# Mutating a minibinder against a zinc-binding domain

The target is a reverse transcriptase zinc-binding domain-containing protein from Brassicaceae.

Target sequence: MITERSSLQPALGNKSAKLEERLATGVRMRSWGQDQPCLFCGERDEARDHLFFACPYTYTLWSSMARGLLGNNATPDWSDTLQFIMSHVSGTMDSILLRLLFQTVVYYIWRERNARRHRRSWVSVHQLGRTVDKAMRNRISSLHYTMPHKLEGLLRRWFEKGQTP

Starting binder: MKELKKREKELLKELFKLEEEILEVIEEAIRNEDDPDAEEKFEELEDKWDETFEKLLAVIEEMEEEEEEE

The predicted pose of the binder on its target:
């Protein structure tokens, strides 16, 4: 069996019946139906702060790829992550790469989440990481094409600091 | 140099604002799954982010060139 079940209906049906049981008994005030399950990890409360980056799937992606650039500053907290990015001196290769990587990761997490919502994708975190790495290489190469020789060494620095799953 | 550093700061502010707006669009789209414009809003903001980022890189390159001339 290679394909994941592309339909969530059997699982949602089971959760719906269990939710109705909980509501009838009044034992759990938090309704399953009020919280959208995270399409990556299945945990309740799919929210922005979960997607970036409290979710185990998305944090694995972010932390593995950014570790070389962030060192010990990697955190699942969105606000702390953005503050670290803002506080870095602009103009270093690492600061340029970090901003680019952050936006690239945000972009592909959102696209994968929406593809899963429409049942069109189910790639692993490792496969998504390879997509992000390829996107980083392409974006850096495109910068050299449009601004030739202006930011030399940026691609080399990505190979040195970036992680490929 | 001072003018380039001022431009750099303004572009960094704009990038941060766009990053926040992108995540606000994502948050709204999660809360309101029936928003028909969410993907268009996201792509428009991403395009603006890309444009602003390229302007920032151009300013950084100019600053490095001026430092080398000194």
């Amino acid at each position: 069996m290679i394909t994941e079940r592309s339909s969530l209906q059997p699982a949602l049906g089971n959760k719906s019946a269990k939710l109705e049981e909980r509501l009838a008994t009044g034992v759990r005030m938090r309704s399953w139906g009020q919280d959208q399950p995270c399409l990556f990890c299945g945990e309740r409360d799919e929210a922005r702060d979960h997607l970036f980056f409290a979710c185990p799937y998305t944090y694995t992606l972010w932390s593995s790829m950014a570790r070389g650039l962030l060192g010990n500053n990697a955190t699942p907290d969105w606000s702390d992550t953005l503050q670290f990015i803002m506080s870095h001196v602009s103009g270093t290769m690492d600061s340029i790469l970090l901003r680019l990587l952050f936006q690239t990761v945000v972009y592909y997490i959102w696209r994968e989440r929406n593809a899963r919502r429409h049942r069109r994708s189910w790639v692993s975190v490792h496969q998504l990481g390879r997509t992000v790495d390829k996107a980083m290489r392409n974006r850096i190469s495109s910068l050299h094409y449009t601004m030739p020789h202006k930011l030399e060494g940026l691609l080399r620095r990505w190979f040195e600091k970036g992680q490929t799953p | 140099m001072k003018e380039l550093k001022k431009r750099e700061k303004e572009l960094l502010k704009e990038l941060f604002k766009l990053e926040e707006e992108i995540l606000e669009v994502i948050e709204e789209a999660i809360r309101n799954e029936d928003d028909p414009d969410a993907e268009e809003k996201f792509e428009e903001l991403e395009d603006k982010w890309d444009e602003t980022f390229e302007k920032l890189l151009a300013v950084i390159e100019e600053m490095e060139e001026e430092e080398e001339e000194e």

All structures and binding effects here are computed predictions, not measurements.

## E46V, W49D and E61D

On binder helix 2, Glu46 hydrogen-bonds to target Gln103 and contacts Tyr107, Trp49 rests against Arg99, Leu100 and Gln103, and Glu61 grazes His149 and Lys150. What do these mutations do?

Result: The mutant is predicted to weaken binding greatly and cannot be reliably placed on the target. Trading a large aromatic ring for a small, charged aspartate is a plausible cause.

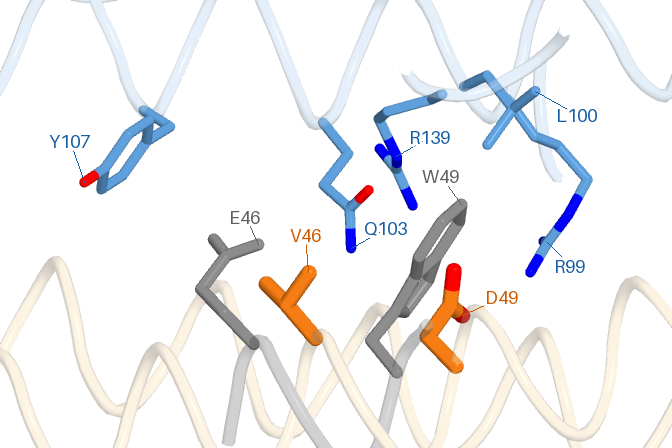
W49D and E46V near target Arg99, Leu100, Gln103 and Tyr107, with old side chains gray, new ones orange and target residues blue. Each close-up shows one of several predicted models, with close polar atoms joined by dashes; only those that persist from model to model count as bonds in the text.

## E8A and L57F

Glu8, on helix 1, hydrogen-bonds to target Ser90, while Leu57, on helix 2, nestles against Ile96, Leu143 and Met147. How does this pair fare?

Result: It is predicted to impair binding severely. Ala8 makes no lasting contact, and Phe57 lies against target Met147, Lys150 and Leu151 as the binder shifts. The ring may not fit leucine's space.

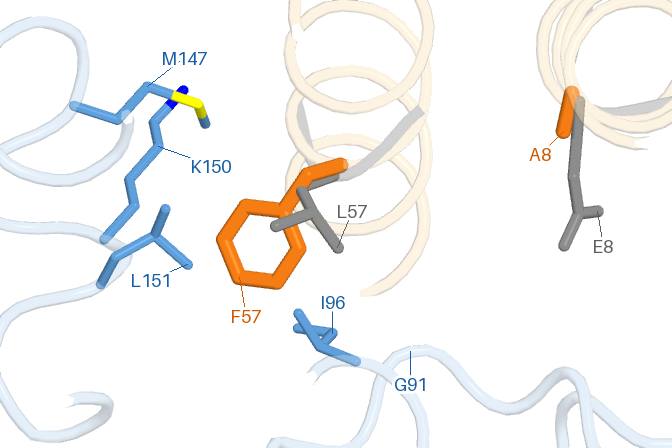
L57F and E8A with target Gly91, Ile96, Met147, Lys150 and Leu151, the old binder overlaid on the new pose.

## E8S, E20F and W49N

Glu8 bonds to target Ser90, Glu20 on helix 1 brushes Leu82, and Trp49 covers Leu100 and its neighbors. What follows from replacing them?

Result: Binding is predicted to weaken sharply, and no dependable pose emerges. Again a small polar residue replaces the ring at 49, suggesting that this patch needs broader cover.

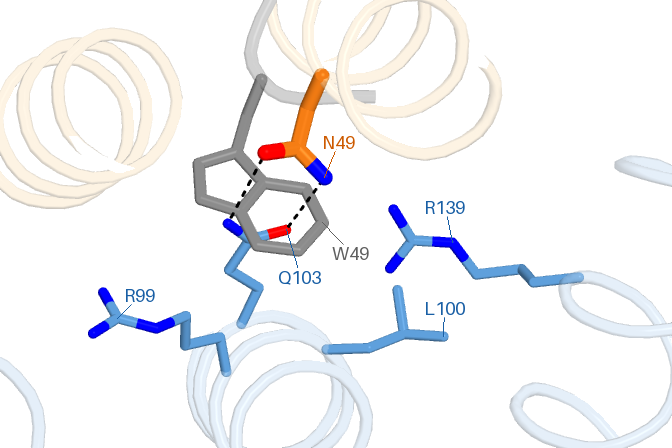
W49N beside target Arg99, Leu100, Gln103 and Arg139.

## E20I and E39H

Glu20 only skims target Leu82, and Glu39, on helix 2, hydrogen-bonds to Asn114. What happens without these acids?

Result: The mutations are predicted to impair binding. Ile20 meets target Leu19 and His39 bonds to Tyr107, but the binder moves, losing contacts with Ser90, Leu82 and Arg48. The new contacts apparently fail to compensate.

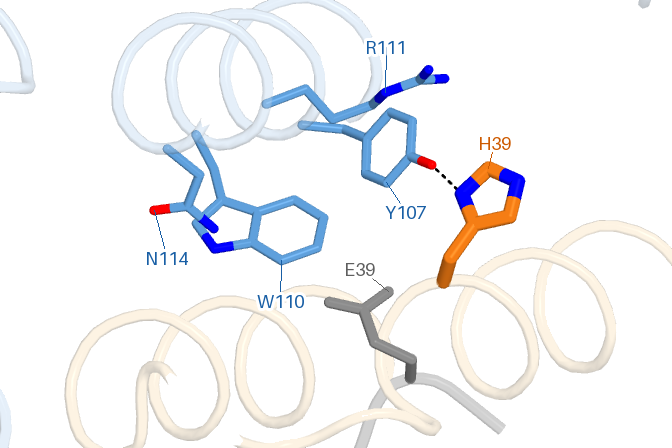
E39H among target Tyr107, Trp110, Arg111 and Asn114.

## E8S, L23D and A58I

Glu8 bonds to target Ser90, Leu23 on helix 1 sits against Arg48, Phe52 and Trp78, and Ala58 on helix 2 has no regular partner. How does binding respond?

Result: It is predicted to weaken drastically, leaving the pose uncertain. Burying aspartate's charge against aromatic rings is a likely cost, though it is not tested alone.

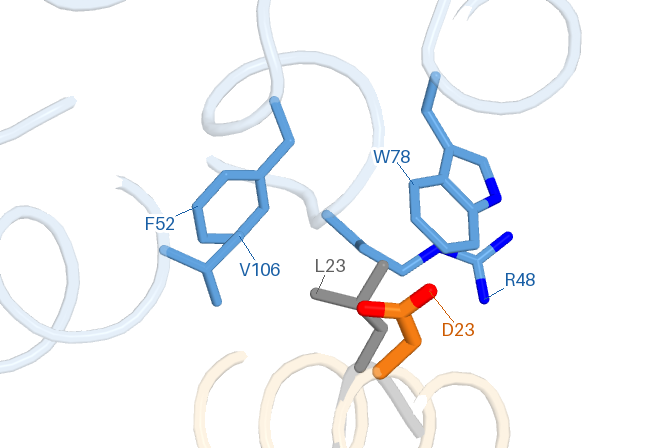
L23D overlaid on the earlier pose, near target Arg48, Phe52 and Trp78.

## I30F and E33N

Ile30, on helix 1, contacts target Glu46, Ala47, Leu51 and Trp110, and Glu33, in the binder's loop, forms salt bridges with Arg113 and Arg117. What is the effect?

Result: This mutant is predicted to weaken binding. Phe30 reaches target Trp32 and Phe52 in a shifted pose, while neutral Asn33 hydrogen-bonds to Arg113 and touches Arg117. Added bulk or lost charge pairing could be responsible.

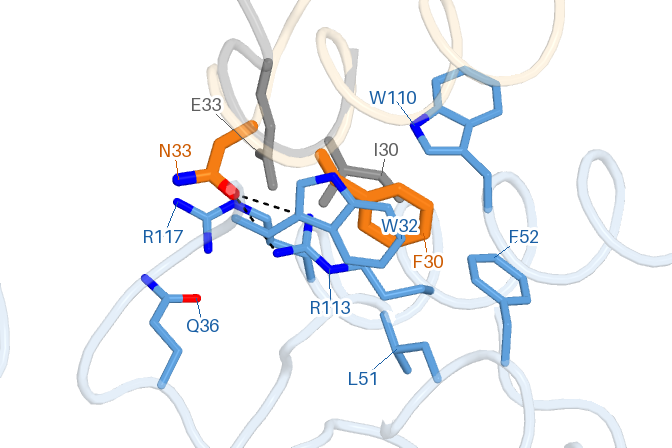
I30F and E33N with target Trp32, Phe52, Trp110, Arg113 and Arg117, the old binder overlaid on the new pose.

## E24T, E39D and E46S

Glu24, on helix 1, forms a salt bridge with target Arg48, Glu39 bonds to Asn114, and Glu46 contacts Gln103 and Tyr107. What does shortening them do?

Result: It is predicted to strengthen binding greatly, and this mutant becomes the current lead, carrying all three mutations forward. Thr24 and Asp39 hardly reach their former partners, Ser46 stays against target Tyr107, and binder Glu43 now meets that ring too. Serine may let the helix settle more comfortably, but the contacts do not clearly explain so large a gain.

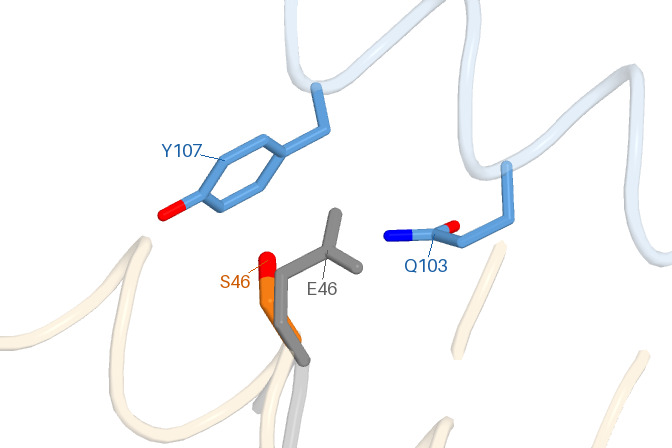
E46S beside target Gln103 and Tyr107.

## E8Y and L12Y

On helix 1 of the current lead, Glu8 bonds to target Ser90, and Leu12 touches Ser90 and Arg99. How do tyrosines fare here?

Result: They are predicted to impair binding heavily. Both bond to the target backbone at Ser90, Tyr8 also to Gly91 and Tyr12 to Ser95. However, the binder shifts and loses contacts with Leu82 and Arg48, perhaps to accommodate the rings.

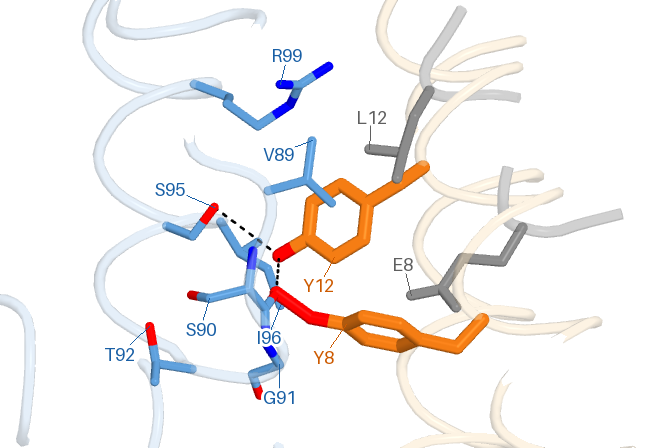
L12Y and E8Y near target Ser90, Gly91, Ser95 and Arg99.

## F53Y and E61K

On helix 2, Phe53 lies against target Leu100 and Glu61 against Met147. What comes of adding a hydroxyl and reversing a charge?

Result: Together they are predicted to weaken binding greatly, with no trustworthy placement. The hydroxyl may be stranded in a nonpolar spot, or Lys61 may be repelled by target Lys150.

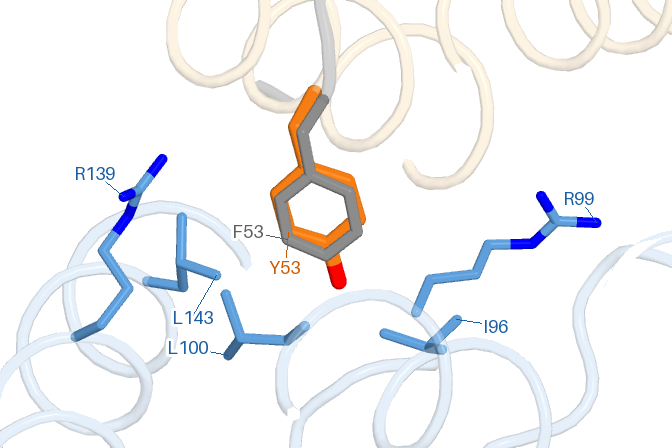
F53Y overlaid on the earlier pose, among target Ile96, Arg99, Leu100 and Leu143.

## E19D, D39T and E68L

Glu19, on helix 1, leans on target Leu82, Asp39 grazes Asn114, and Glu68, late in helix 2, makes no consistent contact. Where does this combination lead?

Result: Binding is predicted to be much impaired. Asp19 touches target Phe102 instead, Thr39 and Leu68 find no stable partners, and the binder's bonds to Ser90 and Arg113 disappear. Aspartate may be too short to cover Leu82.

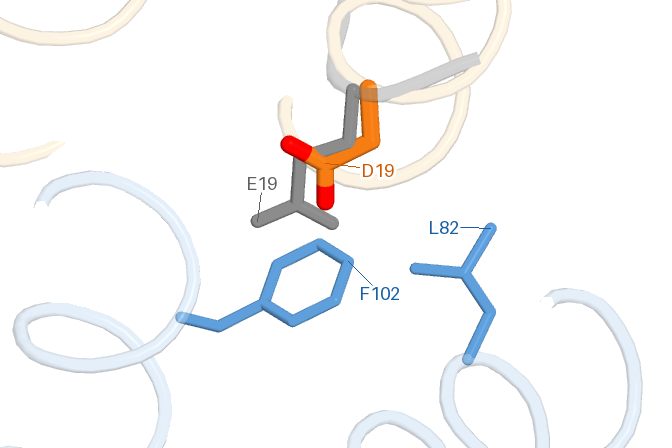
E19D with target Leu82 and Phe102, the old binder overlaid on the new pose.

## E8H, I30V and F42W

Glu8 bonds to target Ser90, Ile30 touches Glu46, Ala47 and Trp110, and Phe42, on helix 2, meets Tyr107 and Trp110. What do these mutations bring?

Result: They are predicted to weaken binding severely, and the pose is unresolved. Valine might leave a gap beside target Trp110 while the larger ring at 42 crowds it.

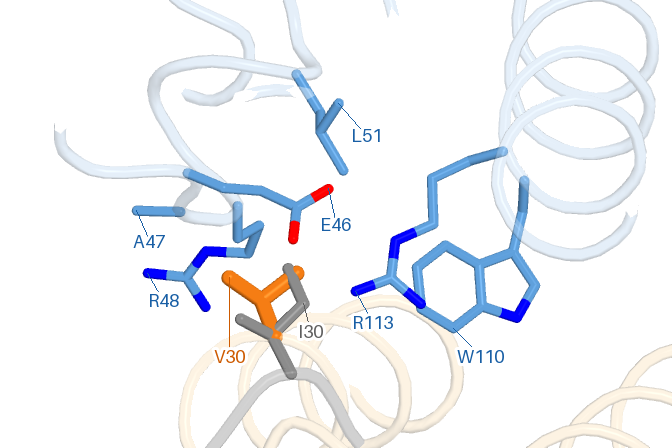
I30V overlaid on the earlier pose, near target Glu46, Ala47 and Trp110.

## F16H, E54L and E65D

Phe16, on helix 1, covers target Leu82 and Met86. On helix 2, Glu54 forms a salt bridge with Arg139 and Glu65 has no fixed partner. How does the mutant compare?

Result: It is predicted to impair binding markedly. His16 only brushes target Met86 and Arg99, Leu54 trades the salt bridge for Leu143, Thr146 and Met147, and Asp65 stays unengaged. The binder shifts, possibly because polar histidine holds the nonpolar patch poorly.

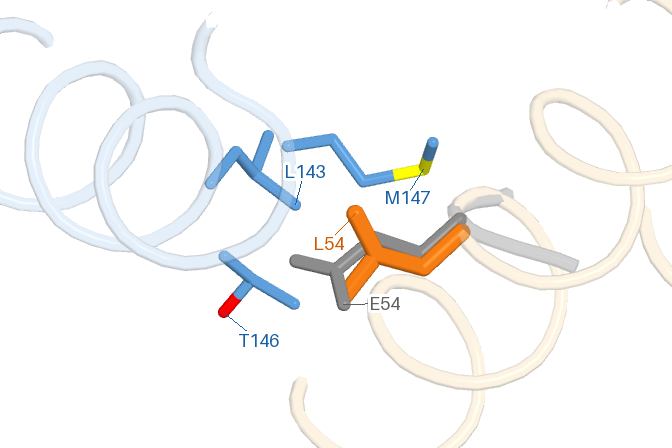
E54L with target Leu143, Thr146 and Met147, the old binder overlaid on the new pose.

## L23Q, F42L and D50Q

Leu23 contacts target Arg48, Phe52 and Trp78, Phe42 contacts Tyr107 and Trp110, and Asp50, on helix 2, forms a salt bridge with Arg139. What changes?

Result: Binding is predicted to weaken a great deal. Gln23 loses target Arg48, Leu42 loses Tyr107, and Gln50 keeps only a hydrogen bond to Arg139. Each loss could contribute, and like aspartate earlier, glutamine probably suits the aromatic surroundings of position 23 poorly.

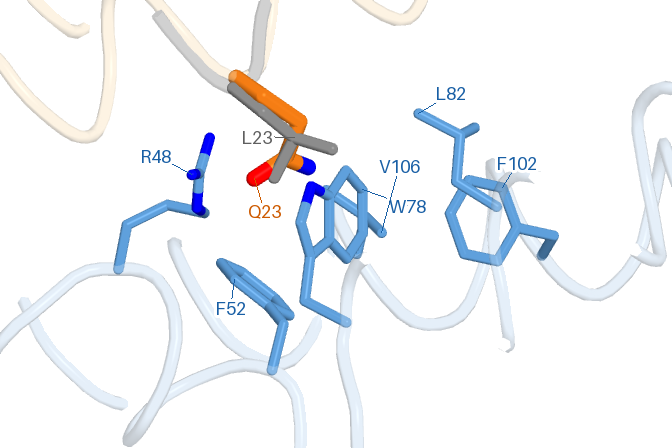
L23Q among target Arg48, Phe52 and Trp78.

## E27I, I30M and I60L

Glu27, on helix 1, forms a salt bridge with target Arg48, Ile30 rests on Glu46, Ala47 and Trp110, and Ile60, on helix 2, touches Gly91. How do these nonpolar replacements fare?

Result: The set is predicted to impair binding. The binder adopts a different pose, with Ile27 on target Trp78, Met30 against Trp32, Phe52, Ile109 and Trp110, and Leu60 skimming Lys150. The lost salt bridge may have helped orient helix 1.

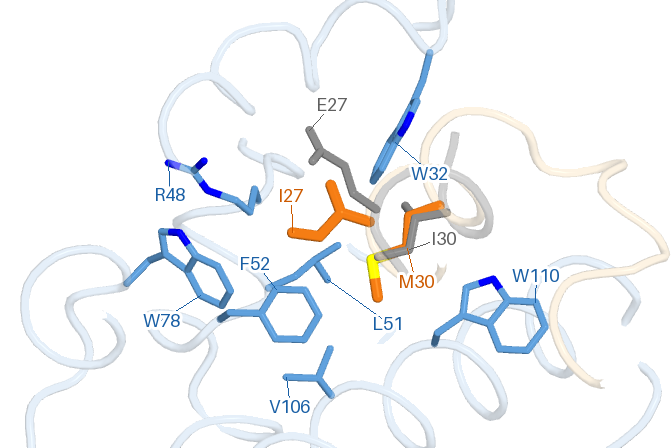
I30M and E27I with target Trp32, Arg48, Phe52, Trp78 and Trp110, the old binder overlaid on the new pose.

## E8W, I30Y and E68H

Glu8 bonds to target Ser90, Ile30 lies by Glu46, Ala47 and Trp110, and Glu68 is unpartnered. What do rings do at these positions?

Result: They are predicted to weaken binding greatly. Trp8 touches target Ser90 without the hydrogen bond, Tyr30 leaves Trp110 for Leu51 and Arg113, and His68 stays free. Binder Glu33 loses its salt bridge to Arg113, perhaps obstructed by the tyrosine.

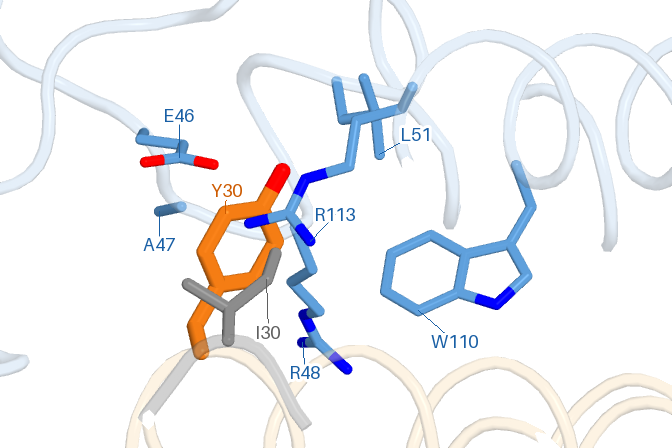
I30Y near target Ala47, Leu51, Trp110 and Arg113.

## W49Y and L56F

On helix 2, Trp49 rests against target Arg99, Leu100 and Gln103, while Leu56 makes no persistent contact. What is the effect of this pair?

Result: It is predicted to improve binding, and the mutant becomes the current lead. Tyr49 stays against target Gln103 and hydrogen-bonds to the Arg99 backbone, while Phe56 reaches Ser90. Unlike aspartate or asparagine, tyrosine keeps a ring at 49, though either mutation could account for the gain.

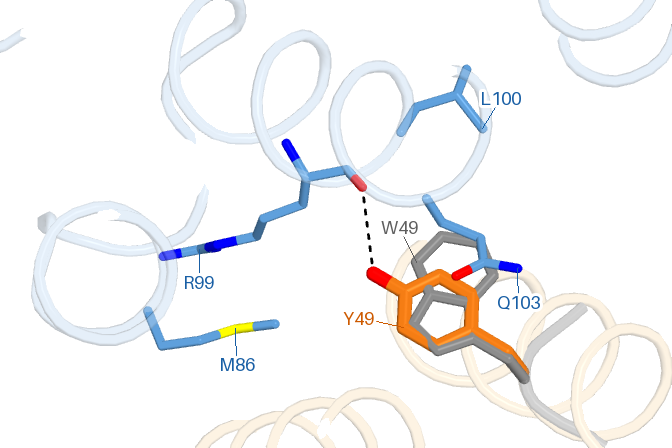
W49Y beside target Met86, Arg99, Leu100 and Gln103.

## What the target wants

The best design carries E24T, E39D, E46S, W49Y and L56F, which together are predicted to strengthen binding greatly over the start.

Final binder: MKELKKREKELLKELFKLEEEILTVIEEAIRNEDDPDADEKFEELSDKYDETFEKFLAVIEEMEEEEEEE

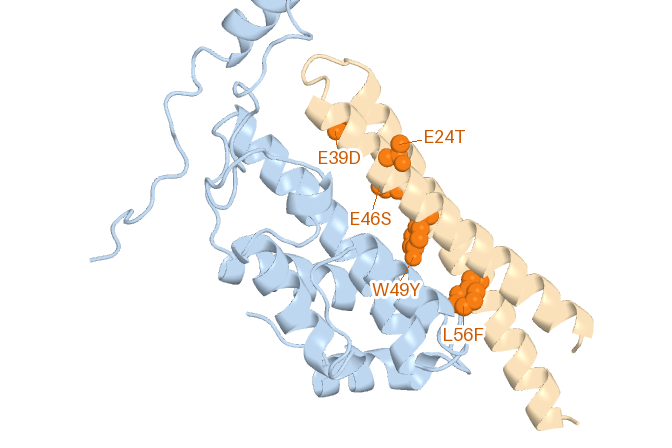
The whole final complex, with the target pale blue, the binder pale orange and mutated side chains as orange spheres.

Because mutations come in groups, each position's preference is an inference. On helix 1, the predictions favor nonpolar side chains: Phe16 on target Leu82 and Met86, Leu23 by Phe52 and Trp78, and Ile30 against Trp110. On helix 2, they favor Phe42 by target Tyr107 and Trp110, a small serine at 46, tyrosine at 49 paired with phenylalanine at 56, and Phe53 and Leu57 against Ile96 and its nonpolar neighbors.

They also favor keeping acids opposite the target's arginines: Glu27 for Arg48, Glu33 for Arg113 and Arg117, and Asp50 and Glu54 for Arg139. Glu8, which bonds to target Ser90, is never replaced with a predicted gain, whereas Glu24's salt bridge appears dispensable.

The predictions disfavor polar replacements at 16, 23 and 53, small polar residues at 49, reshaping Ile30, and larger rings at 8, 12, 42 or 57. New contacts that come with a displaced binder consistently accompany weaker predicted binding.